# Nanobody variants against a schistosome SCP domain

The nanobody covered a mixed surface on an SCP domain-containing protein from Schistosomatidae: an exposed strand, the helical segments beside it, and loops carrying several charged side chains.

Target sequence: MHKVIFTSCLILQLVVLHGNAQETEETKTILEFHNTVRKAALAGKIPNQPKAKVMPPLTWNEKLAEIAQKHVDKCVLESGKMEDLYVKRYESVGQGVAEHISIQKLLETWYEEHKDYKFDTNECPKECGNYKQMVWATTKEIGCGTKLCGEKQMVVCNYGPGADDGKPYEKAGDSGEAGEE

Starting nanobody: EVQLLESGGGEVQPGGSLRLSCAASGFTVGSNIMSWYRQAPGKQREWVSTIFSDGTTDYAESVKGRFTISRDNAKNTLYLQMSSLRAEDTAVYYCAKYGGFRSSPSMFTIKAAYWGQGTLVTVKP

Structure prediction before any mutation:
């Protein structure tokens, strides 16, 4: 009897405390989508993109999410100001801002940029920055906010460290190839 | 052309004080996010302190209460006043300027984009 009551209290306490459980179904979808794509990069399963040597999963960061939610609440398709985006633990922070009919479709649109990305030359004829950020190997944490702005879902995602203008990851099995022959 | 030049490093006894300076050119210190970082031998570079364009400041827990970031806009110079120095404060200290760039229409990144050469602070055991 006491074991059952204690277990129920622990479960309720974890749910009620809401500590690192600022996740919603939307934030779970965003995080899982990113980590599915990153796992695919590590396995060499992104079409026409090389296998990644290292691609750790992202973890959720509450401060990044708080900043993202504050910005998305404005319902504007503009980047936040640098001073609002700064997070002391990161030398860089990336921010993606987009809208779509659904969060799933938005994430798919970001992922589909891989079709235009030329990894070996780091060139993109259209837009590849969101895909590159999804698979940015040194990025450790993500935090996003969502809001229904009129008829469209708007998403703001903050990344720490953010992507820069280089290649998103090192190819698997390639680092010493030229030097060893 | 953005340039940052640190000075004021040296050897000091535990409990001592030093003031680091970072002379800036090519931009206005008072209009930018400016930071101090440090790197001890064999370790990754770590954040120390930041001053924002509005003058507000923030500090790493390890230095809070001992270090003070400030600036002199007329001299275009960033400062780090260090006191109650400890052996673990031994490092090369760098000042950095944050900048922003856009990697796509929907993707913006801020970063510590410009760095000085560093100035060595050694706290003797």
């Amino acid at each position: 009897m006491h074991k059952v009551i204690f277990t129920s209290c622990l479960i309720l306490q974890l749910v009620v405390l809401h500590g690192n459980a600022q996740e919603t179904e939307e934030t779970k979808t965003i995080l899982e989508f990113h980590n599915t794509v990153r796992k695919a990069a590590l396995a060499g399963k992104i079409p026409n993109q090389p296998k990644a040597k290292v691609m750790p999963p992202l973890t959720w960061n509450e401060k990044l999410a708080e900043i993202a939610q504050k910005h998305v609440d404005k319902c504007v398709l503009e980047s936040g100001k640098m001073e609002d985006l700064y997070v002391k633990r990161y030398e860089s922070v990336g921010q993606g801002v987009a809208e779509h009919i659904s969060i799933q479709k938005l994430l798919e649109t970001w992922y589909e940029e891989h079709k235009d990305y030329k990894f070996d030359t780091n060139e993109c004829p259209k837009e590849c920055g969101n895909y590159k950020q999804m698979v940015w190997a040194t990025t450790k944490e993500i935090g996003c906010g969502t809001k229904l702005c009129g008829e469209k879902q708007m998403v703001v995602c903050n990344y720490g460290p953010g992507a820069d203008d280089g290649k998103p990851y090192e190819k698997a099995g390639d680092s010493g190839e030229a030097g060893e022959e | 052309e953005v340039q940052l030049l640190e000075s004021g490093g040296g050897e000091v006894q535990p409990g001592g004080s030093l003031r680091l300076s970072c002379a800036a050119s090519g931009f206005t210190v008072g209009s930018n996010i400016m930071s101090w970082y440090r790197q001890a031998p064999g370790k990754q570079r770590e954040w120390v302190s930041t001053i924002f364009s509005d003058g507000t400041t923030d500090y790493a827990e390890s230095v809070k209460g001992r270090f003070t970031i400030s600036r002199d806009n007329a001299k275009n110079t960033l400062y780090l006043q260090m006191s109650s120095l400890r052996a673990e404060d031994t490092a090369v200290y760098y000042c950095a300027k944050y900048g922003g760039f856009r990697s796509s229409p929907s993707m913006f990144t801020i970063k510590a984009a410009y760095w000085g050469q560093g100035t060595l602070v050694t706290v003797k055991p």

Residues were numbered sequentially along each chain, without an antibody scheme. The binder's CDR3 ran along target residues E91 to V97 and reached the loops around E127 and D164. CDR1, CDR2 and part of the framework covered the target from M82 to E91.

All structures and binding effects were computed predictions, and none was measured experimentally. Each mutant was built on and compared with the best design so far, called the reference, which at first was the starting nanobody.

## 1. S106D

After S106D in CDR3, the binder was predicted to hold the target about as tightly as the reference did. The serine had hydrogen-bonded to target E127 and N130. Aspartate kept the backbone pairing with target V97 but exchanged those bonds for one to target W110, while binder S104 switched from target E127 to N130. These polar trades may have roughly cancelled, and the edit was not kept.

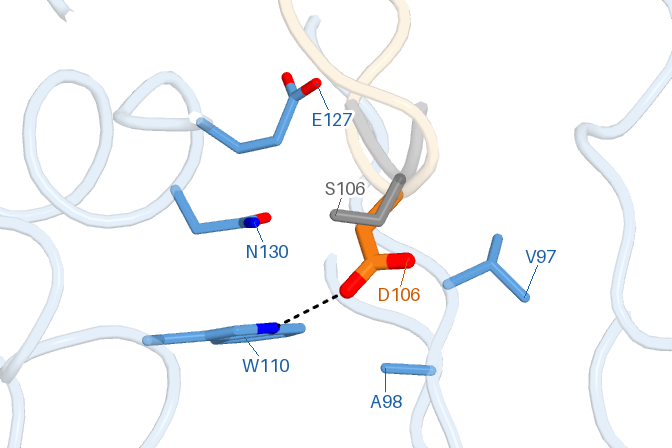
S106D with target V97, W110, E127 and N130, showing the old side chain in gray, the new one in orange and target residues in blue. In every panel, a dashed line is a polar contact in that particular model; the text goes by what most predictions agree on, which may be fewer bonds.

## 2. M107H

The computed effect of M107H in CDR3 was neutral for binding. Methionine had rested against target G94, Q95, G129, Q133 and Y159. Histidine occupied much the same site and hydrogen-bonded to Q133, but binder S104 and S106 lost their bonds to target E127. The site seemed to accept a polar ring without net benefit, so methionine stayed.

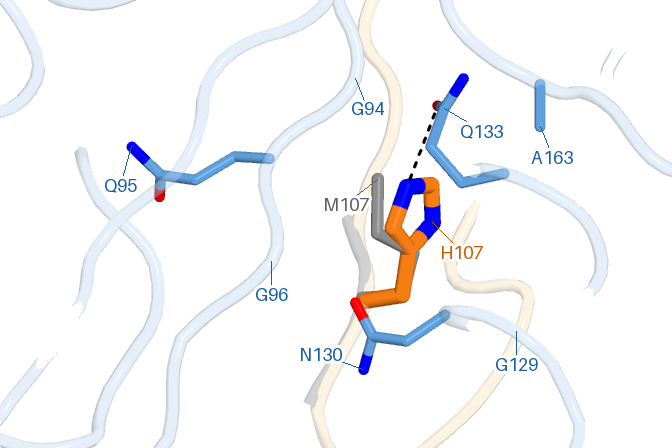
M107H among target G94, Q95, G129, N130 and Q133.

## 3. R102Y

Carrying R102Y in CDR3, the mutant was predicted to be a stronger binder than the reference. Arginine and tyrosine each hydrogen-bonded to S79 in a target loop, and a few neighboring contacts disappeared, including the backbone bond between binder S106 and target V97. The contacts did not explain the gain. This mutant became the reference.

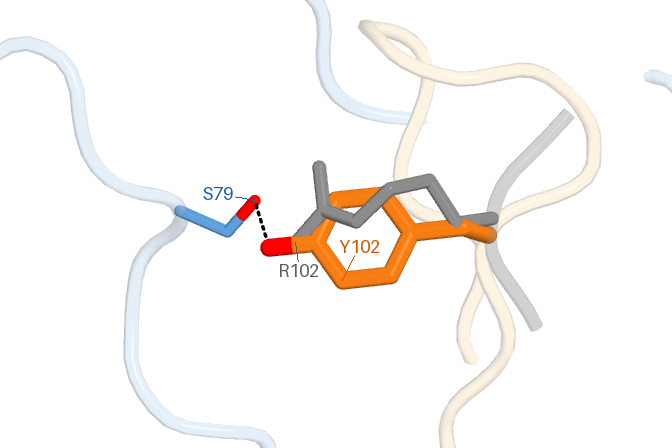
R102Y beside target S79.

## 4. I110P

After I110P in CDR3, the modelled hold on the target was far looser than that of the reference. Isoleucine had nestled among target M82, L85, Y86 and V93 while pairing its backbone with V93. The mutant could not be placed reliably on the target, so its contacts were unknown. Proline lacks an amide hydrogen and restricts the backbone, which could have disrupted both strand pairing and hydrophobic fit. The edit was dropped.

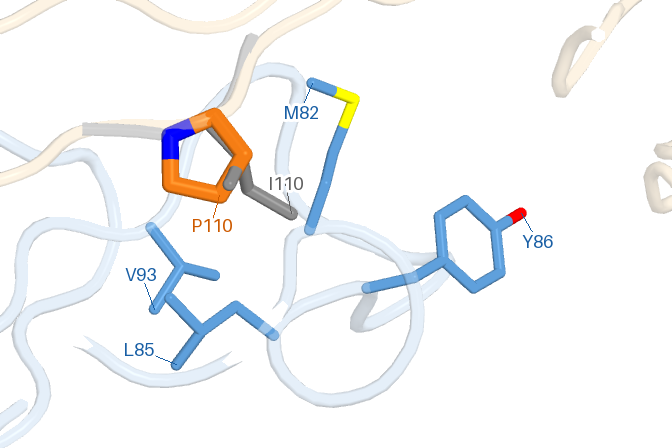
I110P with target M82, L85, Y86 and V93.

## 5. I33L and G99K

Together, I33L in CDR1 and G99K in CDR3 were computed to be favorable for binding. Leucine kept the isoleucine's contacts with target E83 and Y86 but lost M82. Binder position 99 only grazed M82, whether glycine or lysine, and binder Y102 gained packing against target S79. These small shifts offered no clear explanation, and neither edit could be credited alone. Both joined R102Y in the reference.

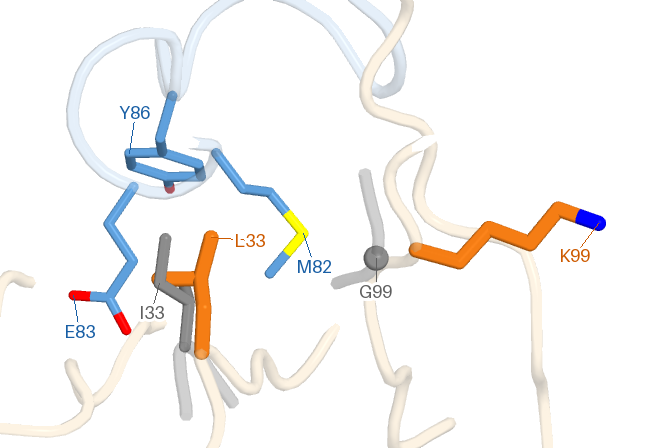
I33L and G99K near target M82, E83 and Y86.

## 6. D58L and S104G

With D58L in CDR2 and S104G in CDR3, the mutant was expected to bind more weakly than the reference. Binder D58 had formed a salt bridge with target K88, whereas leucine leaned against target Y86. Glycine gave up the serine's hydrogen bond to target E127 and may have made the loop more flexible. Either edit, or both, could have caused the loss, and neither was kept.

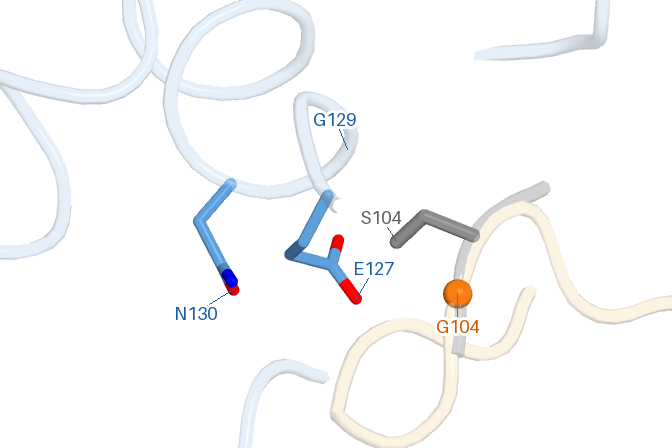
S104G near target E127, G129 and N130.

## 7. F52R

After F52R in CDR2, the binder's predicted grip was looser than that of the reference. Phenylalanine had packed against target Y86, while arginine made only glancing contact with Y86 and E83. Although the acidic E83 was close, no salt bridge appeared. The edit seemed to have given up aromatic packing for little in return, and F52 was retained.

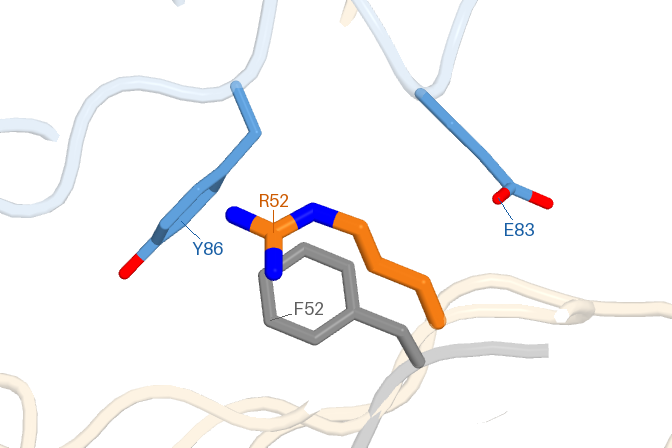
F52R beside target E83 and Y86.

## 8. Y98L

The predicted effect of Y98L in CDR3 was strongly unfavorable for binding. Tyrosine had lain against target Y86, but leucine touched V87 instead. Binder L33 also shifted from target Y86 to M82, and binder S53 lost its backbone hydrogen bond to target E83. A broad ring at position 98 probably helped organize the packing around Y86. The reference was unchanged.

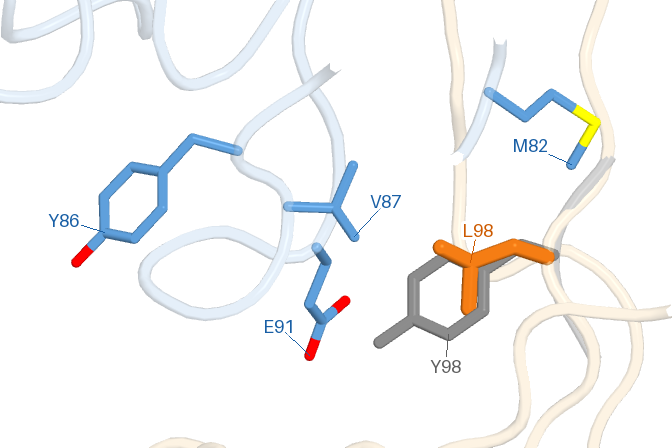
Y98L with target M82, Y86, V87 and E91.

## 9. Y98W

Carrying Y98W in CDR3, the mutant was modelled as a stronger binder than the reference. Tryptophan preserved the tyrosine's contact with target Y86 and also reached E91, although binder P105 lost contact with target E127. The larger ring plausibly helped by spanning two target residues that the binder already gripped from other sides. Y98W joined I33L, G99K and R102Y in the reference.

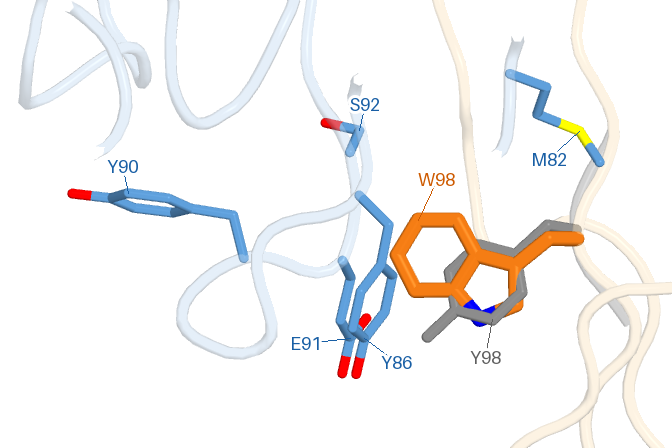
Y98W with target M82, Y86, Y90, E91 and S92.

## 10. S35E and W98Y

After S35E in CDR1 and W98Y in CDR3, the binder was predicted to hold on far more loosely than the reference did. Serine had scarcely reached target Y86, whereas glutamate packed against it and formed a hydrogen bond. The restored tyrosine touched target M82 and Y86 and bonded to the Y90 backbone, but both it and binder Y37 lacked the earlier packing against target E91.

Undoing Y98W probably accounted for part of the loss. Crowding a charged glutamate against Y86 may have added to it, though S35E was not tried alone. Both edits were dropped.

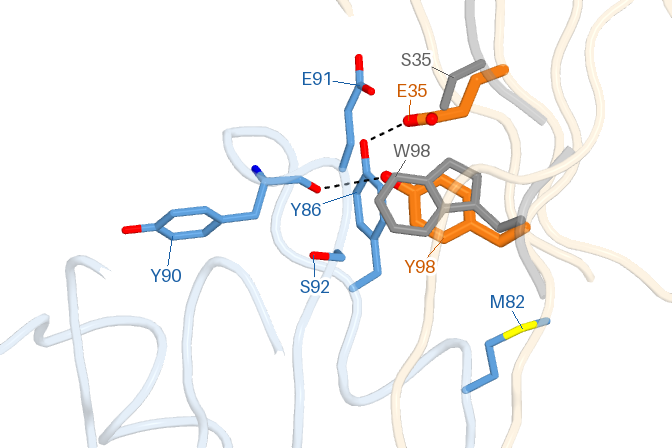
S35E and W98Y near target M82, Y86, Y90 and E91.

## 11. I110A

I110A in CDR3 was computed to be strongly unfavorable for binding. Alanine retained the backbone bond to target V93 and still touched M82 and L85, but lost the isoleucine's packing against Y86 and V93. Binder W98 and F108 gained contact with target M82, apparently without compensating. As with proline, the result suggested that this site needed a side chain able to fill its hydrophobic cluster, even when strand pairing survived. Isoleucine stayed.

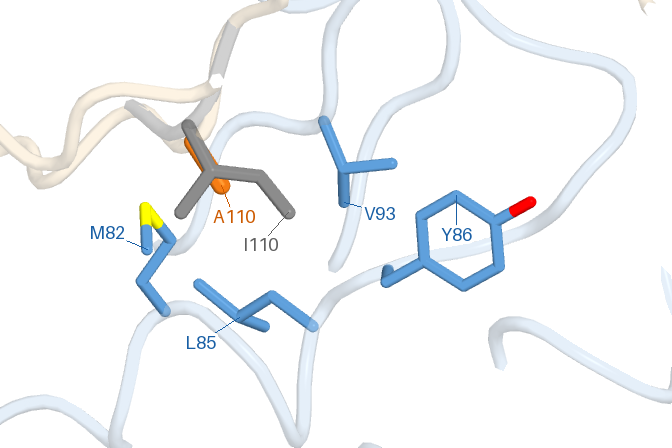
I110A among target M82, L85, Y86 and V93.

## 12. S103T

With S103T in CDR3, the mutant was expected to bind much like the reference. Serine and threonine both rested against D164 in a target loop, although binder F101 lost its contact with that residue. The added methyl group appeared to find no new partner, and the edit was not carried forward.

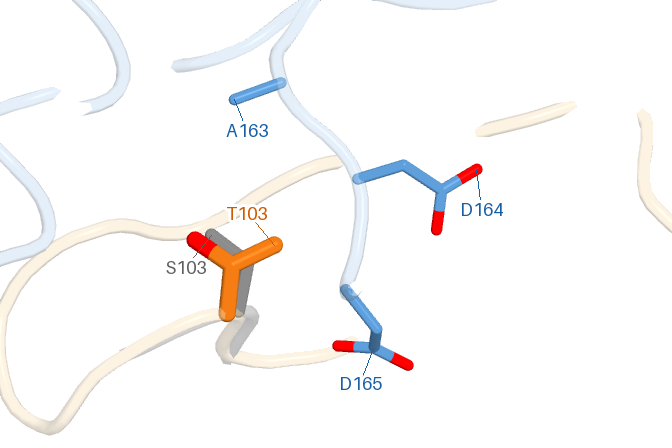
S103T beside target A163, D164 and D165.

## 13. D58R

After D58R in CDR2, the computed hold on the target was looser than that of the reference. The aspartate's salt bridge with target K88 disappeared, and arginine found no lasting partner. Beyond removing that pairing, the edit put a long, positive side chain near a lysine, so repulsion may have contributed. Aspartate was retained.

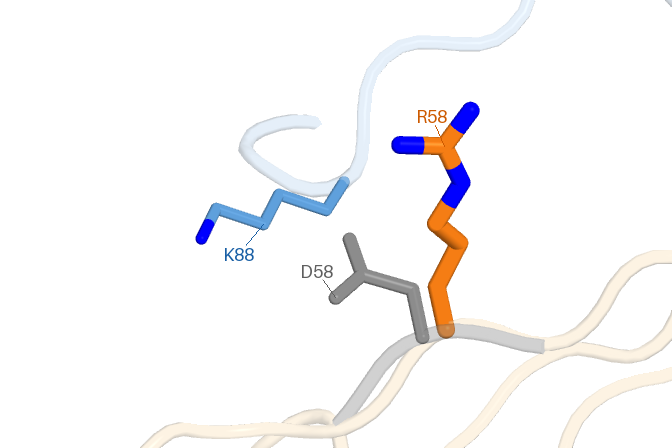
D58R near target K88.

## 14. S103L

The modelled effect of S103L in CDR3 was neutral for binding. Leucine exchanged the serine's contact with target D164 for packing against G129 and A163. Binder S104 and P105 settled against target E127, and binder S106 regained its backbone bond to target V97. The extra contacts brought no evident benefit, suggesting, as threonine had, a tolerant position. The reference kept serine.

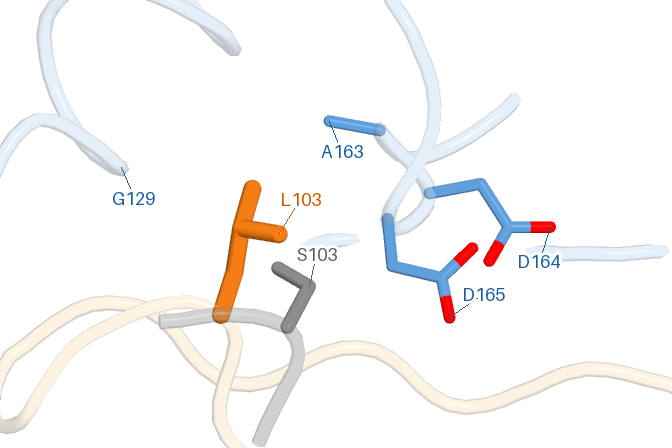
S103L with target G129, A163, D164 and D165.

## 15. D58N

Carrying D58N in CDR2, the mutant was predicted to bind about as well as the reference. Asparagine lost the salt bridge with target K88 and made no persistent target contact. The bridge therefore seemed dispensable, and the arginine penalty more likely came from positive charge or bulk. By the same reasoning, losing the bridge was unlikely to be the whole explanation for mutant 6. The edit was not kept.

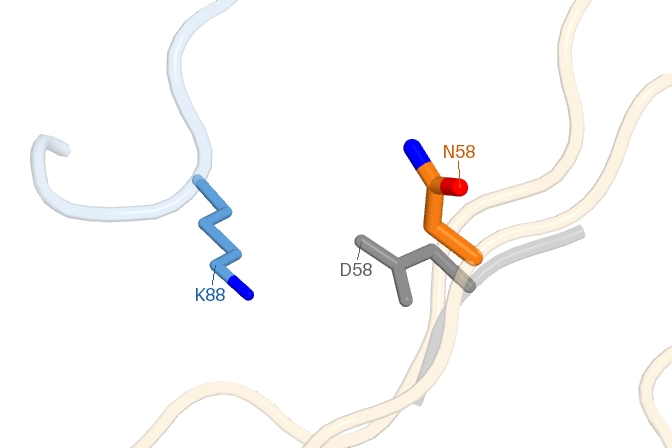
D58N near target K88.

## The final design and what the target wanted

The best design overall was mutant 9, carrying I33L, Y98W, G99K and R102Y. It was predicted to bind far better than the starting nanobody, and its interface was modelled with confidence.

Final sequence: EVQLLESGGGEVQPGGSLRLSCAASGFTVGSNLMSWYRQAPGKQREWVSTIFSDGTTDYAESVKGRFTISRDNAKNTLYLQMSSLRAEDTAVYYCAKWKGFYSSPSMFTIKAAYWGQGTLVTVKP

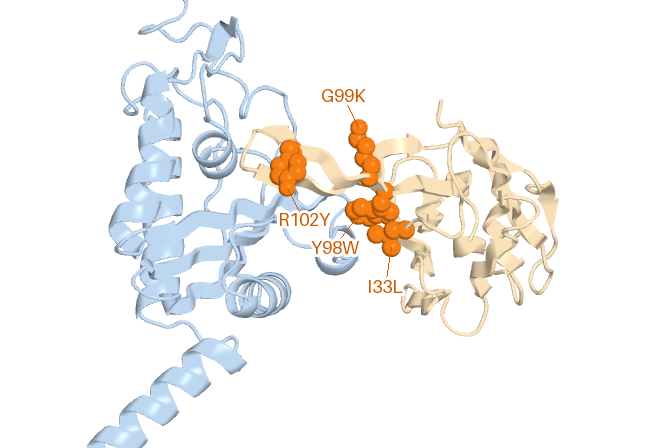
The whole final complex, with the target in pale blue, the binder in pale orange and the side chains that differ from the start as orange spheres.

The predictions favored substantial hydrophobic and aromatic side chains around target Y86: isoleucine at binder position 110, phenylalanine at 52 and a large ring at 98, preferably tryptophan, which also reached target E91. They preferred tyrosine to arginine at 102 and supported L33 and K99 as a pair. Binder F108, I110 and A112 paired their backbones with target Q95, V93 and E91, while framework Y37, R45 and W115 surrounded E91, though of these only I110 was varied.

Binder positions 103, 106 and 107 tolerated the substitutions tried, and 58 accepted either aspartate or asparagine. The predictions disfavored proline or alanine at 110, leucine at 98 and arginine at 52 or 58, along with the pairs D58L with S104G and S35E with W98Y. Overall, they favored preserving the packing around target Y86 and E91 over adding polar contacts.